Side-chain swaps in a minibinder against a HicA family toxin

The target is a HicA family toxin from a type II toxin-antitoxin system. The site in question spans a helix, the neighboring strands and their connecting loops, a surface where several arginines lie among nonpolar side chains and exposed backbone.

The target sequence is: MVYANFDDREIMKALRSMRYQPVGREGSHVKPRYEHPESDEVRVVSVPPTDSDQISQDTYRSIADQCGADDFEAWCEWIDEHR

The starting binder, 72 residues long, is: MKRSKKELKKELDFLQDYISFLKEENLFVKSEIKKGSPYYTKEELKRRLKELNELFIKEKKRFKEVKREYNQ

Computed backbone of the complex, before any changes:
Amino acid sequence: MVYANFDDREIMKALRSMRYQPVGREGSHVKPRYEHPESDEVRVVSVPPTDSDQISQDTYRSIADQCGADDFEAWCEWIDEHR
Amino acid sequence: MKRSKKELKKELDFLQDYISFLKEENLFVKSEIKKGSPYYTKEELKRRLKELNELFIKEKKRFKEVKREYNQ
Repeated sequence: MVYANFDDREIMKALRSMRYQPVGREGSHVKPRYEHPESDEVRVVSVPPTDSDQISQDTYRSIADQCGADDFEAWCEWIDEHR
Repeated sequence: MKRSKKELKKELDFLQDYISFLKEENLFVKSEIKKGSPYYTKEELKRRLKELNELFIKEKKRFKEVKREYNQ
């Protein structure tokens, strides 16, 4: 079982290393965007703010799915390494 | 119609953090332009910097608007 405990800034920093760039926000959800350099593939991920509460594990799984990750544990290890 | 002080404060707190994030991203992109990037060309980075500056101005304006409402 993976125990993710990342705030929104840590997630954003890690996504930067994967070519994601902030393009704006929707409400309080920051929207990093990835554009594939050779294809038409585009990914936009919604990252909620970290208030006084931890982001839920279901939310982490949703973010990982939006990133196209097949393996949630691997995604969490990658975020931890690049935060 | 009018949002509560609590709701306005929550938005101000979010905007403060988001603006701080945009400043940090701006500095990062400037650093990448100077030292080079394995992932982005200088032209991509300069375009990104312009977009970040536009976002920063937009969010600072929003902050001032919400702050004004909060102080009413």

The binder has two helices joined by a loop. Its first helix lies against target residues including R9, M12, R16 and P22, its loop reaches target R19, and its second helix follows the target strand from Q21 to R25. None of these binders has been made or tested, so every structure and every effect on binding is a prediction. Each candidate carries one or more swaps and is compared with the baseline, the best design up to that point.

The first candidate, E25M, ranks lower than the starting design. On the binder's first helix, E25 forms a salt bridge with target R16 and rests against target P22. With methionine there, the complex has no reliable predicted arrangement. Methionine has similar reach but no charge, so the loss of the arginine's partner is a likely cause.

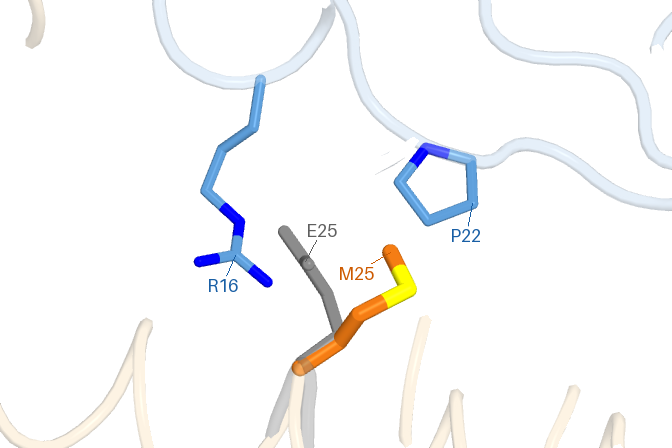
E25M is overlaid on the earlier design's pose, with the old side chain in gray, the new one in orange and target R16 and P22 in blue. Throughout, dashed lines are the polar contacts of just the one model drawn; the discussion ignores those that don't recur across predictions.

Y40S, in the binder's loop, is predicted to strengthen binding and becomes the baseline. The tyrosine lies against target R19 and hydrogen bonds to its backbone, while the serine makes a hydrogen bond to R19 without the packing. A small polar group may fit more easily beside the arginine in this version of the binder, though the contacts alone do not explain the gain.

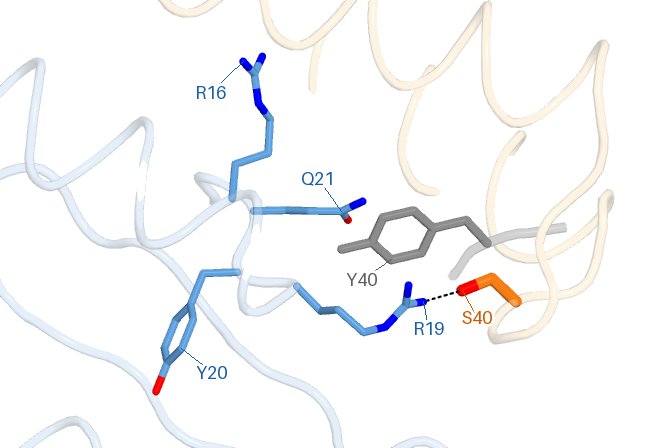
Y40S is shown with target R16, R19, Y20 and Q21.

The calculation favors E25D/S37A, and both swaps are carried forward. Aspartate, one carbon shorter than glutamate, keeps the salt bridge and packing with target R16 but no longer touches target P22. Loop position 37 has no consistent target contact as either serine or alanine. Elsewhere, binder F21 gains contact with target K13 and R16, binder L52 leaves target P22, and binder R47 comes near the like charge of target R33. The shorter acid may let the helix settle differently, but neither swap can take the credit alone.

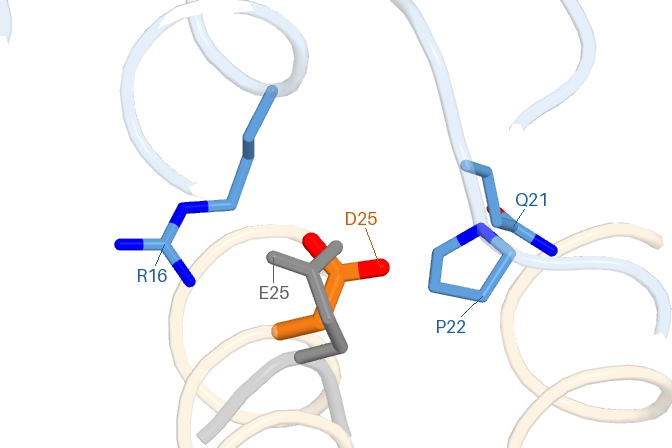
E25D is shown with target R16, Q21 and P22.

F21L/L22M ranks far below the baseline. These positions are neighbors on the first helix, where F21 spreads across target R9, M12, K13, R16 and P22, and binder L22 also meets target P22. The candidate cannot be placed on the target with confidence. Both swaps preserve hydrophobic character, which suggests that shape matters here, although this pair does not reveal which swap is responsible.

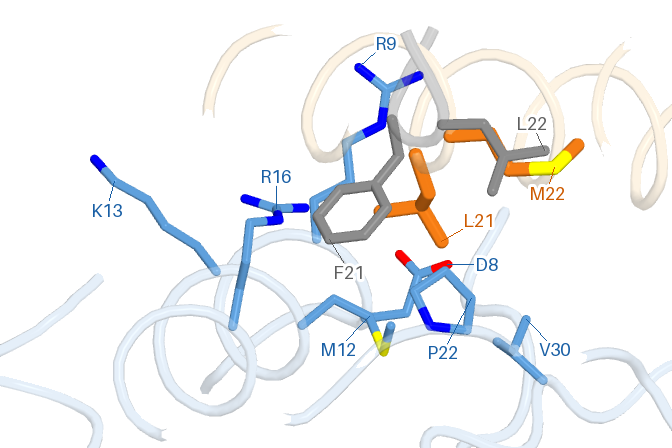
F21L/L22M is shown with target residues including R9, M12, R16 and P22.

Y18F leaves the ranking about the same, so the baseline keeps its tyrosine. On the first helix, Y18 sits against target R25 and V30 and hydrogen bonds to the backbone of target G24. Phenylalanine lacks the hydroxyl for that bond, but keeps both packing contacts and adds target P22. The ring seems to do most of the work, or else the extra packing offsets the lost bond.

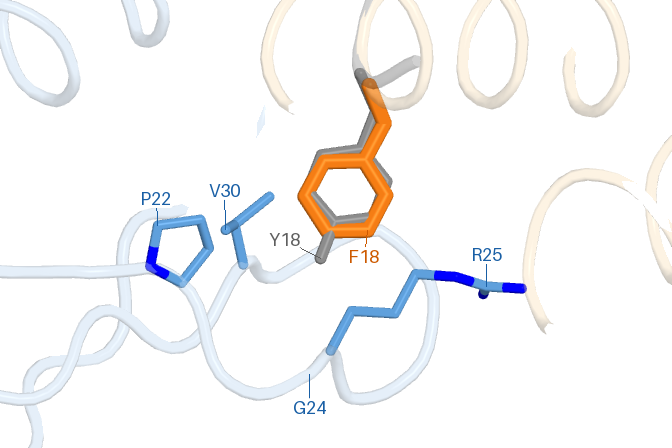
Y18F is shown with target P22, G24, R25 and V30.

F21Y is predicted to weaken binding greatly. The new ring still touches target R9, M12 and P22, but trades K13 and R16 for V30. The salt bridge from binder E24 to target R9 disappears, binder R48 and L52 lose interactions with target Q21, and binder D17 ends up near another acid, target D8. A plausible reading is that this partly nonpolar spot has no good place for an added hydroxyl, and that accommodating it disturbs the wider interface.

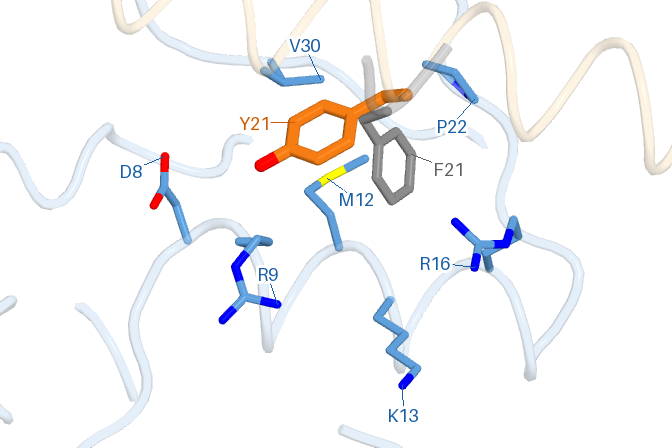
F21Y is shown with target residues including D8, R9, M12, P22 and V30.

On the second helix, E59W is strongly disfavored by the calculation. The glutamate lies along target R25 and forms a salt bridge with it, whereas the tryptophan candidate has no dependable binding geometry. An aromatic ring can stack on arginine, but cannot balance its charge. That may matter especially here, because the binder's own R62 is close to target R25.

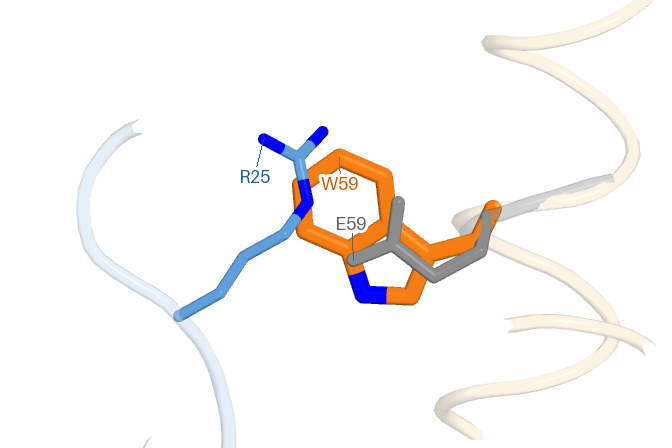
E59W is overlaid on the earlier design's pose beside target R25.

E51T/L55N, also on the second helix, ranks much lower. Binder E51 only grazes target Q21, while L55 covers target P22, V23 and G24. After the swaps, the binder's position is uncertain. Putting a polar amide in place of the leucine on that nonpolar stretch is the more obvious suspect, but threonine is also a poorer helix former than glutamate, and the two effects cannot be separated.

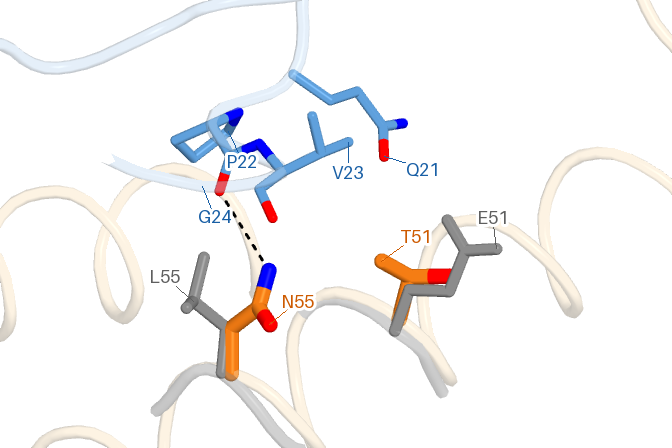
E51T/L55N is shown with target Q21, P22, V23 and G24.

With E59Y, predicted binding weakens sharply. The swap removes the acid that pairs with target R25, and no convincing complex emerges. Tyrosine is smaller than tryptophan and offers a hydroxyl, yet it also fares badly. Together, the two aromatic swaps suggest that this position needs its negative charge, though a poor fit for bulky rings could contribute.

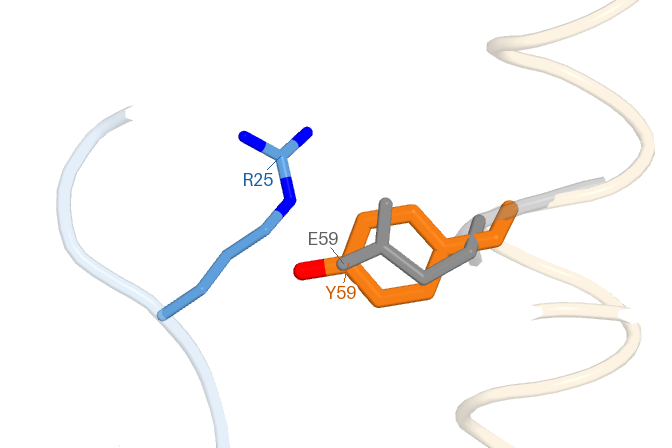
E59Y is overlaid on the earlier design's pose beside target R25.

F14S ranks far lower than the baseline. Early in the first helix, F14 covers target R25, S28 and V30, sharing R25 and V30 with binder Y18 one turn along. The serine candidate has no well-defined placement. Serine is probably too small and polar to replace a ring that shields both a valine and the flank of an arginine.

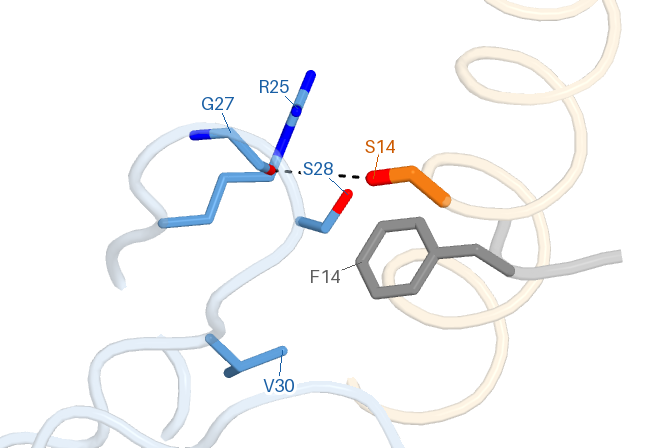
F14S is shown with target R25, G27, S28 and V30.

The calculation strongly disfavors the loop swap Y39Q. Binder Y39 leans on target R19 and also makes a backbone hydrogen bond with it. Glutamine could in principle keep a backbone bond, but the predicted complex is too uncertain to show whether it does. The likely loss is the flat aromatic surface, which suits an arginine and may also steady the loop.

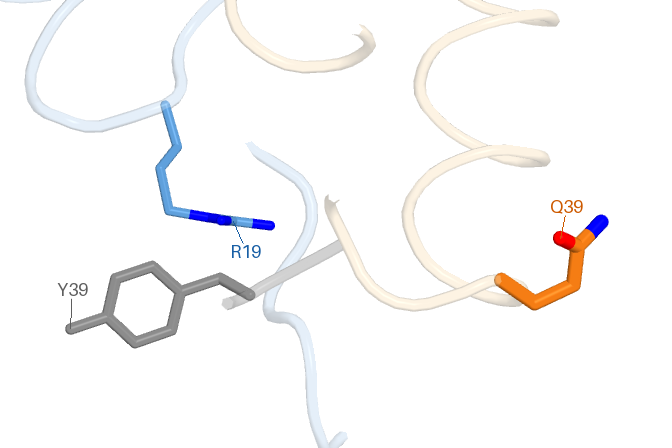
Y39Q is overlaid on the earlier design's pose beside target R19.

F21L on its own ranks higher and becomes the baseline. Leucine keeps the contacts with target R9 and M12 and gives up those with K13, R16 and P22. Around it, binder D25 and L52 regain target P22, binder L55 moves off that proline, and binder E44 forms a salt bridge with target R19. A smaller hydrophobic side chain may let its neighbors seat better, even as it touches less itself. Since F21L/L22M comes from the same baseline, its poor result now points to L22M, at least in combination with leucine at 21.

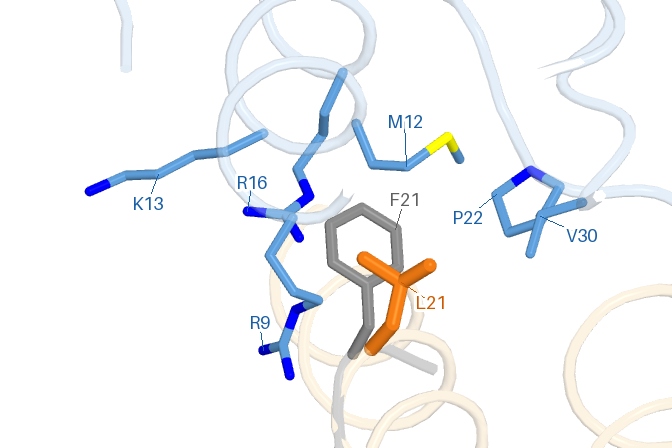
F21L is shown with target R9, M12, K13, R16, P22 and V30.

K10Y makes no clear difference to predicted binding and is not kept. Near the beginning of the first helix, K10 forms a salt bridge with target D51. Tyrosine hydrogen bonds to the same aspartate and rests against it, while the bridge between binder E44 and target R19 is lost. This end of the interface appears to accept either way of engaging the acid.

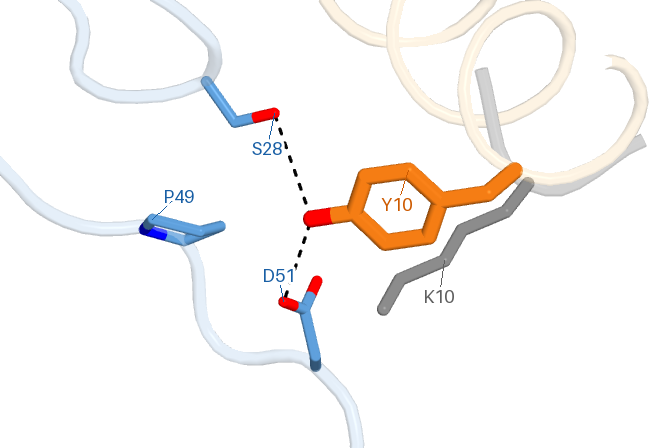
K10Y is shown with target S28, P49 and D51.

L52Q is predicted to weaken binding. From the second helix, leucine presses against target Q21 and P22, whereas glutamine only brushes Q21. Binder S20 gains a hydrogen bond to target R9, and binder E44 and R48 both lose their proximity to target R19, removing one attraction and one repulsion. The simplest explanation is that the target proline has lost some useful hydrophobic cover.

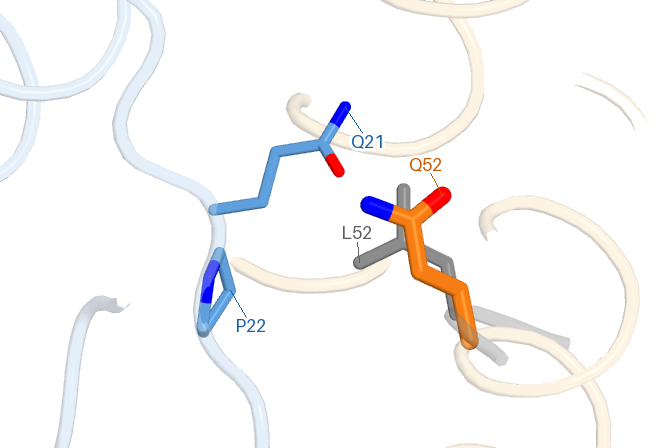
L52Q is shown with target Q21 and P22.

At the same position, L52D ranks far lower. Aspartate hydrogen bonds to target Q21 but loses the leucine's packing on Q21 and P22. Binder Y18 gains a bond to the backbone of target P22, while binder D25 loses both its packing and its salt bridge with target R16. New hydrogen bonds apparently do not repay the lost nonpolar contact, and the broken bridge may explain why aspartate costs more than glutamine.

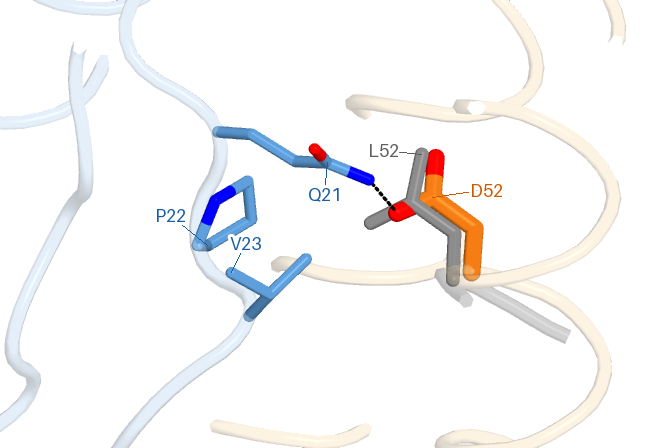
L52D is shown with target Q21, P22 and V23.

F28Q is disfavored by the calculation. Toward the end of the first helix, F28 lies against target R16, and glutamine makes no lasting contact with the target at all. With no other contact changes apparent, the drop probably reflects the loss of a broad ring against the arginine.

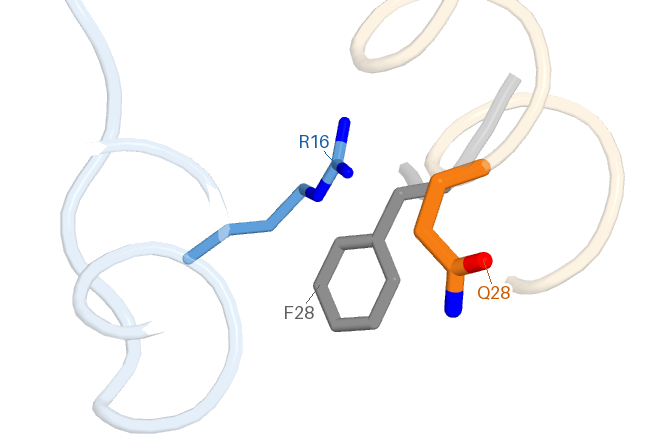
F28Q is shown with target R16.

R47I/R48A is predicted to weaken binding by a large margin. On the second helix, R47 forms a salt bridge with target E35, and R48 holds target Q21 through packing and hydrogen bonds, one involving backbone. Without these arginines, the binder finds no reliable position. Any relief from removing R48's charge near target R19 seems outweighed by the lost polar contacts, though the cost cannot be assigned to either swap.

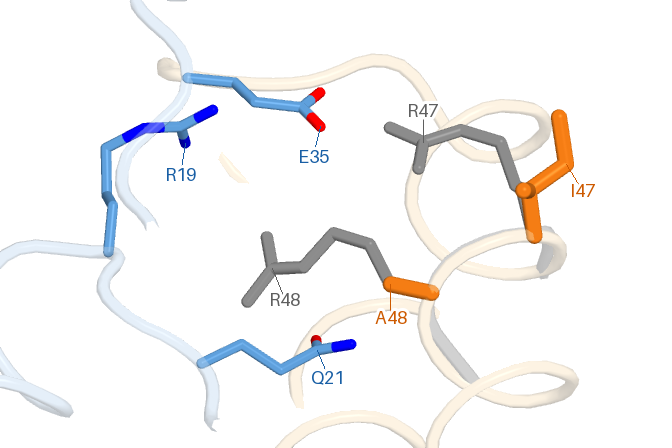
R47I/R48A is overlaid on the earlier design's pose with target R19, Q21 and E35.

S40Y, which restores the starting residue, ranks higher and becomes the baseline. Serine offers a hydrogen bond to target R19, whereas tyrosine now packs against target R19 and P37 and bonds to the backbone of target E35. Binder Y39 gains a hydrogen bond to target Y34. Target R19 picks up packing from binder F28, trades its salt bridge with binder E44 for one with E32, and is no longer close to binder R48, which loses a hydrogen bond to target Q21.

Both directions of this swap are therefore favored, each in a different setting. The binder has acquired E25D, S37A and F21L in between, and the tyrosine now makes contacts it lacks in the starting design. Its value seems to depend on how the rest of the binder presents the loop.

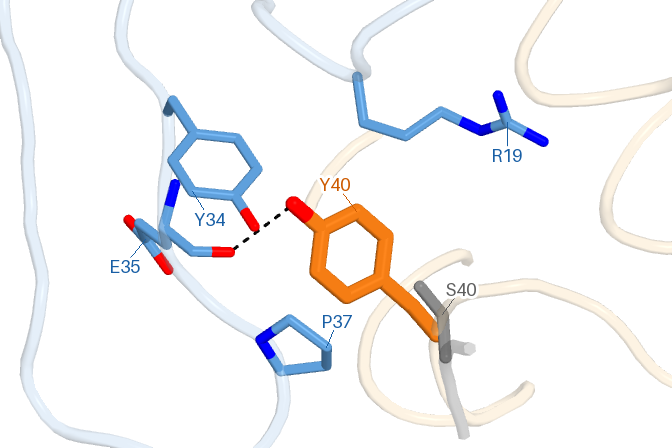
S40Y is shown with target R19, Y34, E35 and P37.

L21F/Y39D ranks far lower, leaving the baseline in place. Leucine at 21 now touches only target M12, and phenylalanine extends to R9, P22 and V30 as well. In the loop, Y39 packs against target R19, Y34 and P37 and hydrogen bonds to Y34, while aspartate makes only a backbone hydrogen bond with R19. Binder F28 and E32 also lose target R19, and binder Y40 loses its bond to target E35, although binder S20 and E44 gain polar contacts. The earlier results at both positions suggest that either swap could contribute.

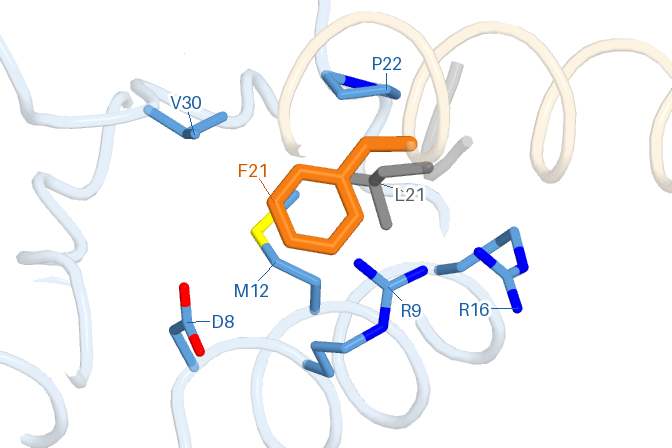
L21F is shown with target D8, R9, M12, R16, P22 and V30.

The best design overall is the baseline reached with S40Y. It differs from the start by F21L/E25D/S37A, ranks far higher, and has a confidently predicted interface.

Its sequence is: MKRSKKELKKELDFLQDYISLLKEDNLFVKSEIKKGAPYYTKEELKRRLKELNELFIKEKKRFKEVKREYNQ

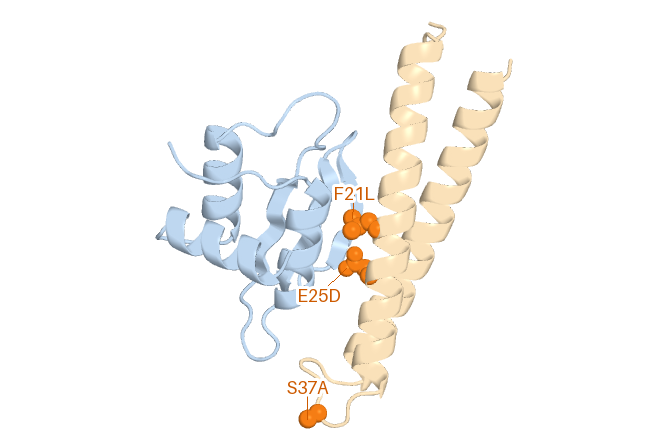
The whole final complex is shown with the target in pale blue, the binder in pale orange and the side chains that differ from the start as orange spheres.

The predictions favor a binder that meets this target's arginines with both acids and aromatic rings. Target R25 takes binder E59 together with F14 and Y18, target R16 takes binder E24, D25 and F28, and target R19 takes binder E32, F28 and the loop tyrosines. In the final setting, Y39 and Y40 extend the interface to target Y34, E35 and P37, while binder R47 and R48 supply positive charge for target E35. Between these polar contacts, the calculation favors leucines at binder positions 21, 22, 52 and 55, covering target M12 and the strand from Q21 to G24, although the evidence for 22 and 55 comes from paired swaps.

There is some freedom at binder position 10, which accepts lysine or tyrosine, and at 18, which accepts tyrosine or phenylalanine. The predictions argue against replacing the acids at 25 and 59 with uncharged side chains, trading the rings at 14, 28 and 39 for smaller polar groups, putting tyrosine at 21, or making 52 polar. They favor side chains that fit with their neighbors, even over ones that touch more of the target.